# Mutating a minibinder against a flavin reductase family protein

How can a small helical protein grip a surface where nonpolar side chains lie among acidic groups and exposed backbone? Covering the nonpolar parts is usually favorable, but each polar group that loses its water needs a new partner. This was the problem posed by a site on a flavin reductase family protein from Mycobacteriales.

Target sequence: MISVDSQPVHRQLRACMAEFPTGVTVVTTVGGDGVPRGSTANAVTSLSLHPPLLTVYFGQTSATLAAVRQSGTFAVNILAAAQSEVASAFAVTDDPTAWDNCAASEGPLGVPLIDGCVAWLACRVEDYLPGGDHQIVVGEVIATGRLSDACEPLIFHRGGFR

Starting minibinder, 78 residues: MREVLEQMARIVYELSNVTPEQRAEIRRLAREVLESEGPRRRRLWRFKMALQRWHRRYFGGSPSKKVMSRIRRLIYAQ

Predicted structure:
């Protein structure tokens, strides 16, 4: 007997995608008010090498997306395994206390770079594309850095960090 | 500008277990940041980041919750 899953497809989608391990990032920017913002994101994809492009996805009401629209710039901060608390802090929507336990510096384009990351990419927005309940942001990679090849990345799998 | 510098100086003064050389360093960084270009809140956020980097270098981790709360209140003050 083949069992047919009776759950709505969007729940099945979420459950199946949870089996796909990803890295973990914090996407950072500075809004028009001069205040840095950041959001944890595990759905970041390399898009093109020539020109150098990547994609990031934001919910339509994301405060970080609003700040990205104001600045036209952002950084992708690829977290290290030791940074699970940073990932958790920036997963809470628009919580300014997330920066209390997170040292950062000002990077190219003025974007915040989180200290201790495996790597970072500073981006200029190239385009905004609709994606259902999300906004796709295409970023042109302007500058990059890697802090240490010995540093293990933070992994997200089945709703947890490892 | 003068009031913000005084409040920042009080924050720096209240840091514990800091050598005179370390205190002079962070005081100098605060002045440089506040004299930089940009809106007041952006400059105060730069100071916050500089203080956190400086603190991590010498002591590991971030300054105390009390210090971080004071900085946030300064940033969001009228």
């Amino acid at each position: 007997m083949i069992s047919v899953d009776s759950q709505p497809v969007h729940r099945q989608l979420r459950a199946c995608m949870a089996e796909f391990p990803t890295g973990v990032t914090v996407v950072t920017t500075v809004g028009g008010d001069g205040v840095p913002r950041g959001s944890t994101a595990n759905a970041v994809t390399s898009l093109s090498l020539h020109p150098p492009l990547l994609t990031v996805y934001f919910g339509q009401t994301s405060a970080t997306l609003a700040a990205v629209r104001q600045s036209g710039t952002f950084a992708v901060n690829i977290l290290a395994a030791a940074q699970s608390e940073v990932a958790s802090a920036f997963a809470v929507t628009d919580d300014p206390t997330a920066w209390d336990n997170c040292a950062a510096s000002e990077g190219p384009l003025g974007v915040p770079l989180i200290d201790g990351c495996v790597a970072w990419l500073a981006c200029r927005v190239e385009d905004y594309l609709p994606g259902g309940d999300h906004q796709i942001v295409v970023g042109e990679v302007i500058a990059t850095g890697r802090l240490s090849d010995a540093c293990e990345p933070l992994i997200f799998h089945r709703g947890g960090f490892r | 500008m003068r009031e913000v510098l005084e409040q920042m100086a009080r924050i720096v003064y209240e840091l514990s277990n800091v050598t005179p050389e370390q205190r002079a360093e962070i005081r100098r960084l605060a002045r440089e940041v506040l004299e930089s270009e940009g809106p007041r809140r952006r400059r105060l956020w730069r100071f916050k980041m500089a203080l956190q980097r400086w603190h991590r270098r010498y002591f590991g981790g971030s300054p105390s919750k009390k210090v971080m709360s004071r900085i946030r209140r300064l940033i969001y003050a009228q």

All structures and binding effects described here were computed, and none was measured in a laboratory. Each variant was made from the best design so far, called the reference, and compared with it. Mutations were always in the binder.

## R42->S and R72->Y

R42 sat in helix 3 and R72 in helix 4. Their contacts were unknown, because the starting design could not be placed reliably on the target. Against that reference, the variant's predicted binding was judged worse.

It had no dependable placement either, so contacts could not explain the result. Both arginines stayed.

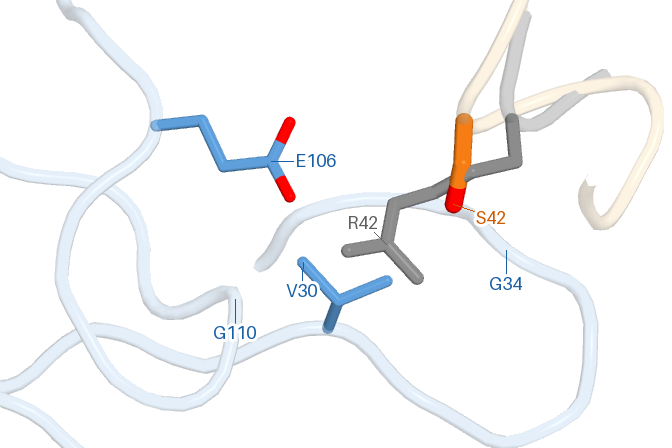
R42->S near target V30, G34, E106 and G110, with the old side chain gray, the new one orange and target residues blue. Throughout, dashed lines are the polar contacts of just the one model drawn; a bond that most other predictions lack is treated as absent in the text.

## Y13->R, M49->F and Q52->N

Y13 lay in helix 1, and M49 and Q52 in helix 3, all without known partners. These mutations left the binder's modelled hold on the target tighter.

A defined interface emerged. F49 rested against target P36, W99 and A104, while N52 touched A103 and hydrogen-bonded to the backbone of D100 and C102. R13 made no lasting contact. An aromatic ring on nonpolar surface and an amide facing backbone plausibly helped, although no mutation was isolated. All three entered the reference.

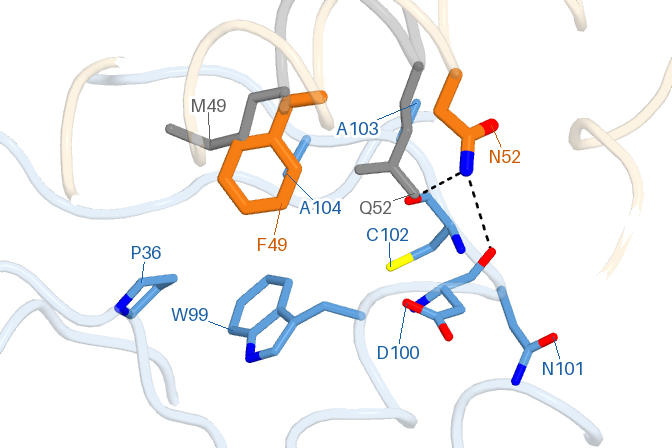
Q52->N and M49->F with target P36, W99 and D100 through A104.

## K48->E, S62->K and R72->V

K48 in helix 3 and R72 both formed salt bridges with target D100. K48 also hydrogen-bonded to the W99 backbone, and R72 lay against P96 and T97. S62, in helix 4, grazed target D100 through C102. The predicted effect of the three mutations was much weaker binding.

The variant could not be placed reliably and was dropped. Removing two positive charges near D100 and adding a negative one probably contributed.

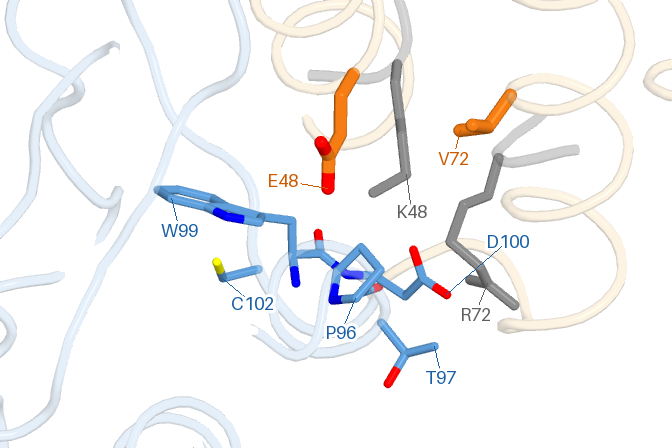
R72->V and K48->E laid onto the earlier design's pose, with target P96, T97, W99, D100 and C102.

## K48->Y

This mutation replaced the lysine that engaged target D100 and the W99 backbone. When the variant was compared with the reference, its predicted binding was better.

Y48 packed against W99 and hydrogen-bonded to D100, suggesting that a ring bearing a hydroxyl suited this mixed surface. Binder F49 also gained contact with target S105 and P112, although binder Y76 lost P96 and some backbone hydrogen bonds shifted or disappeared. Y48 was kept.

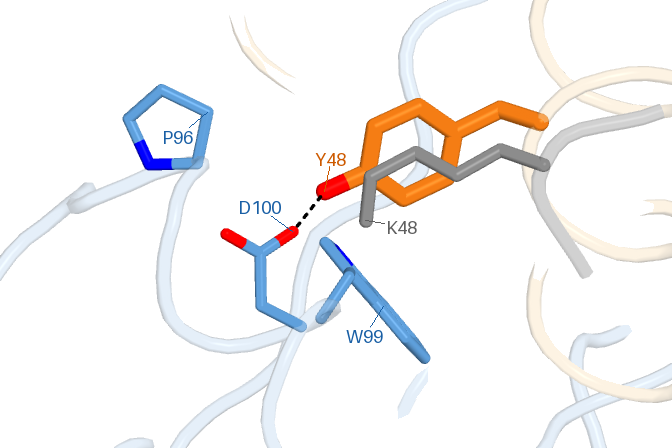
K48->Y with target P96, W99 and D100.

## W45->Y and W54->F

Both tryptophans belonged to helix 3. W45 covered target V35, P36, P96 and W99, whereas W54 had no consistent target partner. The pair of mutations left the computed grip looser.

Y45 reached only V35 and P36, and F54 stayed out of contact. The smaller ring at 45 may have been unable to span the patch, though an effect of F54 on the fold remained possible. Neither was adopted.

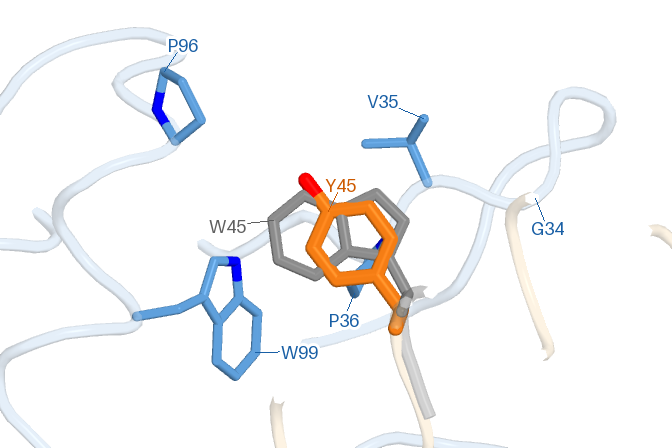
W45->Y with target G34, V35, P36, P96 and W99.

## W45->I, R56->K and Y76->W

W45 covered the same patch. R56, in helix 3, hydrogen-bonded to the backbone of target D100 and N101 and lay along N101 through A103. Y76, in helix 4, touched target V35. The expected effect was a large weakening of binding.

No trustworthy pose remained, and the reference stood. Isoleucine lacks tryptophan's broad face and lysine has fewer hydrogen-bond donors than arginine, but any of the three changes could have been responsible.

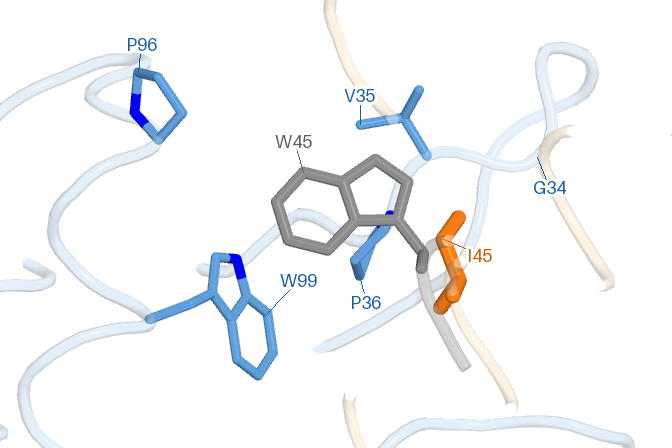
W45->I with target G34, V35, P36, P96 and W99.

## P39->N and Y76->E

P39 occupied a binder loop without lasting target contact, while Y76 touched target V35. Set against the reference, this variant was predicted to bind better.

N39 brushed target G32, D33 and G34, and E76 just reached P96. Contacts shifted elsewhere: binder K65 gained a hydrogen bond to target N101, for example, while Y48 lost its packing against W99. These exchanges did not clearly explain the gain. Both mutations were carried forward.

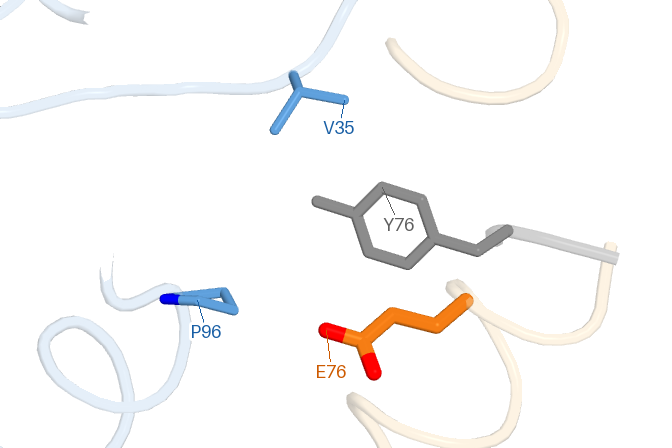
Y76->E with target V35 and P96.

## P63->A

P63 sat in helix 4 and made no persistent contact with the target. Alanine there left the predicted hold much tighter.

A63 had no regular partner either, but binder Y48 regained its packing against target W99 and hydrogen-bonded to the D100 backbone, while F49 gained contact with P112. Proline cannot donate a helical backbone hydrogen bond, so alanine may have steadied the helix and positioned the interface indirectly. The variant became the reference.

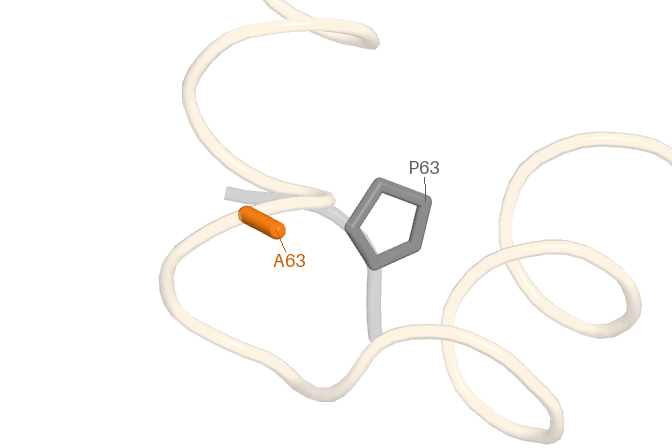
P63->A, with no target residue close enough to be drawn.

## F49->H, R56->Q and E76->K

F49 nestled among target P36, W99, A104 and P112. R56 engaged the D100 backbone, C102 and A103, and E76 touched P96. The computed consequence of changing all three was far weaker binding.

The binder's position became uncertain, and the variant was discarded. A more polar ring in the nonpolar patch was one possible cause, inseparable here from the two charge changes.

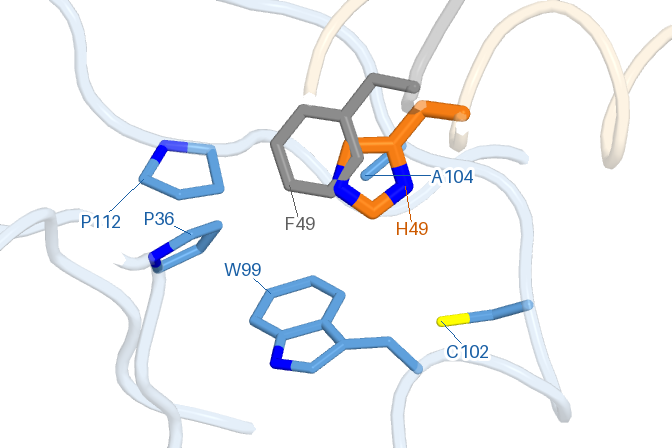
F49->H with target P36, W99, C102, A104 and P112.

## F49->L and E76->D

In the reference, F49 still occupied its nonpolar patch and E76 met target P96. By comparison, this variant's computed binding was judged far worse.

L49 kept target P36 and W99 but missed A104 and P112, and the shorter D76 lost steady contact. Binder Y48 also lost packing and backbone hydrogen bonds. Reduced reach at either mutated position may have unsettled the interface. Neither change was kept.

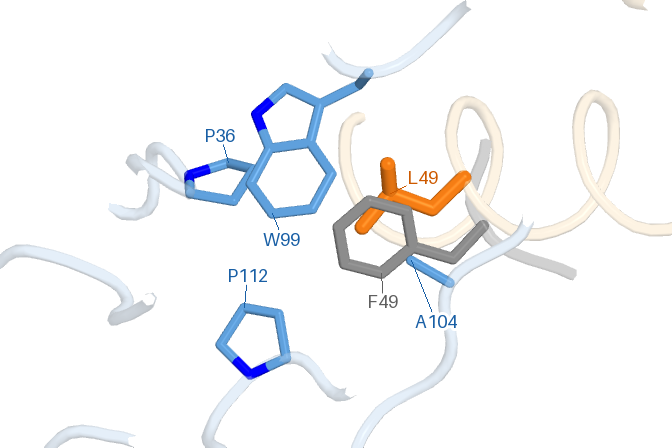
F49->L with target P36, W99, A104 and P112.

## R72->H

R72 stretched across target P96, T97 and D100, forming a salt bridge with the last. Histidine left the modelled grip much looser.

H72 touched only P96. Being shorter and mostly uncharged at neutral pH, it probably could supply neither the reach nor the charge that suited D100. Arginine was retained.

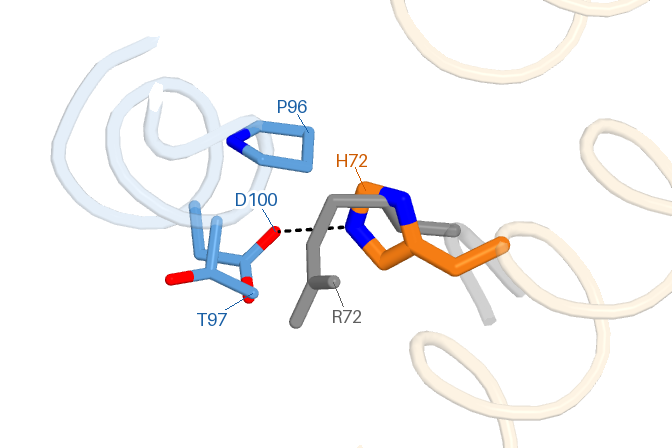
R72->H with target P96, T97 and D100.

## R53->E and R72->Q

R53, in helix 3, lay along target A103 through S105 and formed a salt bridge with D115, as R72 did with D100. Binding was expected to become far weaker with these mutations.

The variant had no reliable pose and was set aside. Both target aspartates presumably lost their arginine partners, and E53 may have repelled D115, though its own share was unknown.

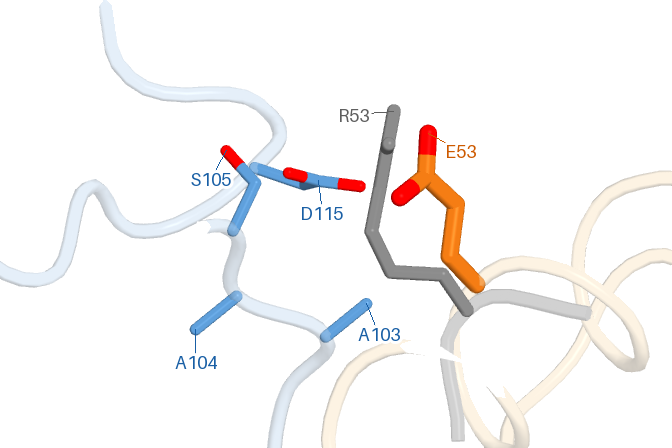
R53->E laid onto the earlier design's pose, with target A103, A104, S105 and D115.

## K65->L

K65, in helix 4, leaned on target D100 and hydrogen-bonded to N101. Weighed against the reference, the leucine variant's predicted binding was about equivalent.

L65 only skimmed those residues, so the lysine's contacts apparently added little, perhaps because water could satisfy the same groups. The reference kept K65.

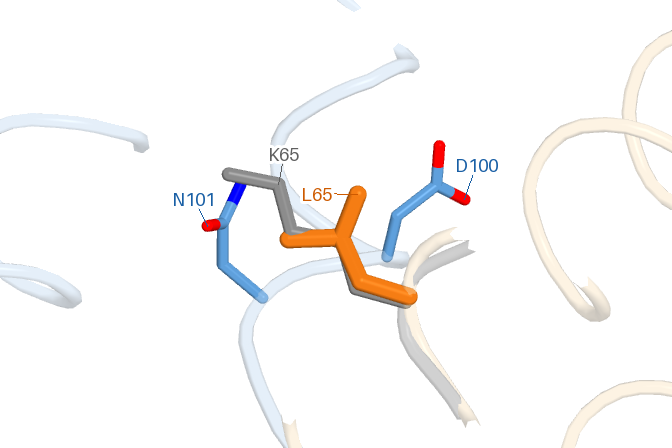
K65->L with target D100 and N101.

## N39->P and N52->Q

These mutations restored two starting residues. N39 had grazed target G32 through G34, and N52 had hydrogen-bonded to the backbone of W99 and C102. The reversions left the predicted hold looser.

Q52 preserved those bonds and touched A103, while P39 had no stable contact. However, binder R42 lost target G34, and Y48 lost its bonds to the target backbone. A stiffer loop or a longer amide might have displaced these neighbors. Both asparagines stayed.

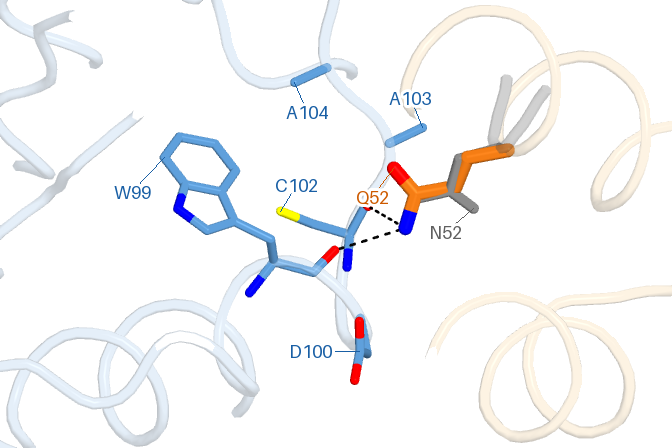
N52->Q with target W99, D100, C102, A103 and A104.

## F49->L

Here F49, the partner of target P36, W99, A104 and P112, was changed alone. The predicted effect was much weaker binding.

L49 touched only W99. Binder W45 gained target V35 and P96, but Y48 again lost packing and backbone hydrogen bonds. Hydrophobicity alone thus seemed insufficient: the flat ring probably both filled the patch and helped seat Y48. Phenylalanine remained.

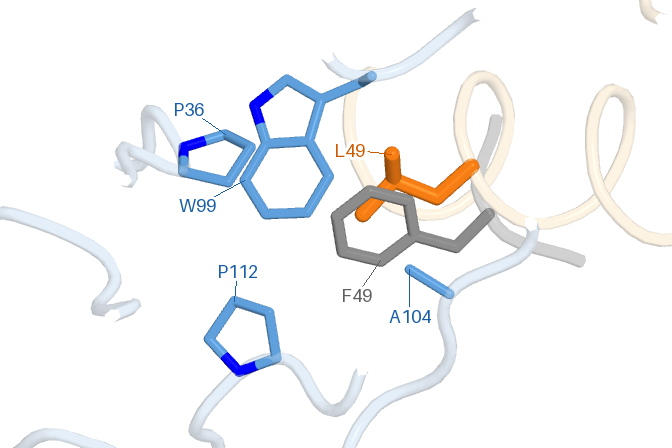
F49->L beside target P36, W99, A104 and P112.

## W45->F

W45 rested against target P36 and W99. Compared with the reference, the phenylalanine variant was predicted to bind far worse.

It could not be positioned with confidence and was rejected. Together with the tyrosine and isoleucine variants, this suggested that the position needed tryptophan's large double ring.

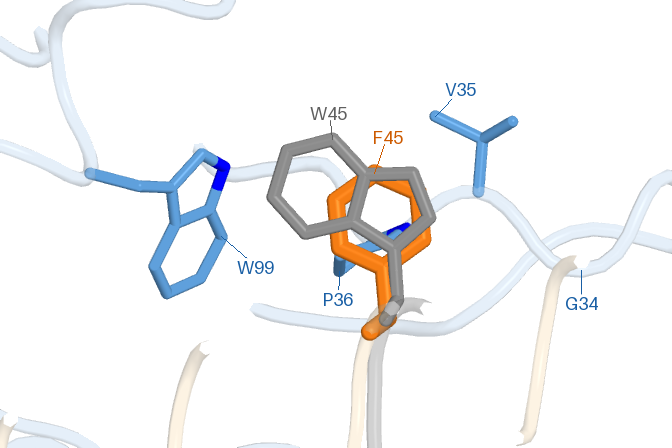
W45->F with target G34, V35, P36 and W99.

## The resulting design and the target's preferences

The best design carried Y13->R, P39->N, K48->Y, M49->F, Q52->N, P63->A and Y76->E. It had a confidently modelled interface and was predicted to bind far better than the start.

Final sequence: MREVLEQMARIVRELSNVTPEQRAEIRRLAREVLESEGNRRRRLWRFYFALNRWHRRYFGGSASKKVMSRIRRLIEAQ

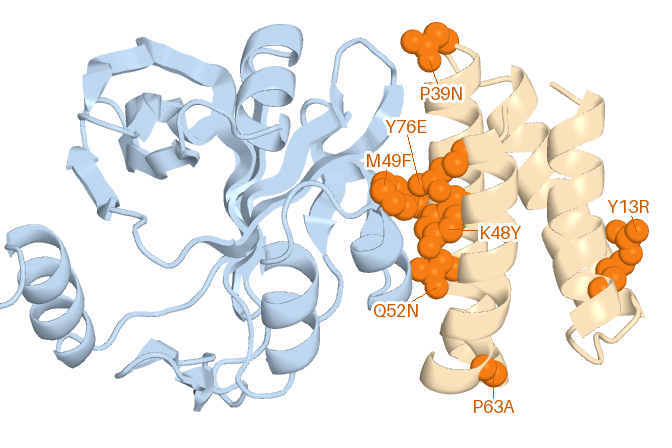
The whole final complex, with the target pale blue, the binder pale orange and side chains that differ from the start as orange spheres.

The predictions favored an aromatic cluster on binder helix 3 around target W99: tryptophan at 45 also covering P36, phenylalanine at 49 extending to A104 and P112, and tyrosine at 48 adding hydrogen bonds to D100. Beside it, binder N52 and R56 satisfied the target's backbone, although neither was tested alone.

Around that cluster, the favored design paired arginines with acids: binder R72 with target D100, R53 with D115, and R42 and R46 with E106. The evidence was clearest for R72. Charge was not needed everywhere, since tyrosine improved on lysine at 48 and position 65 tolerated leucine. Away from the interface, alanine was strongly preferred to proline at 63.

The predictions argued against shrinking the ring at 45, replacing the ring at 49 with leucine, or giving up the long, positive side chain at 72. Less directly, they also discouraged placing acidic residues opposite target D100 and D115.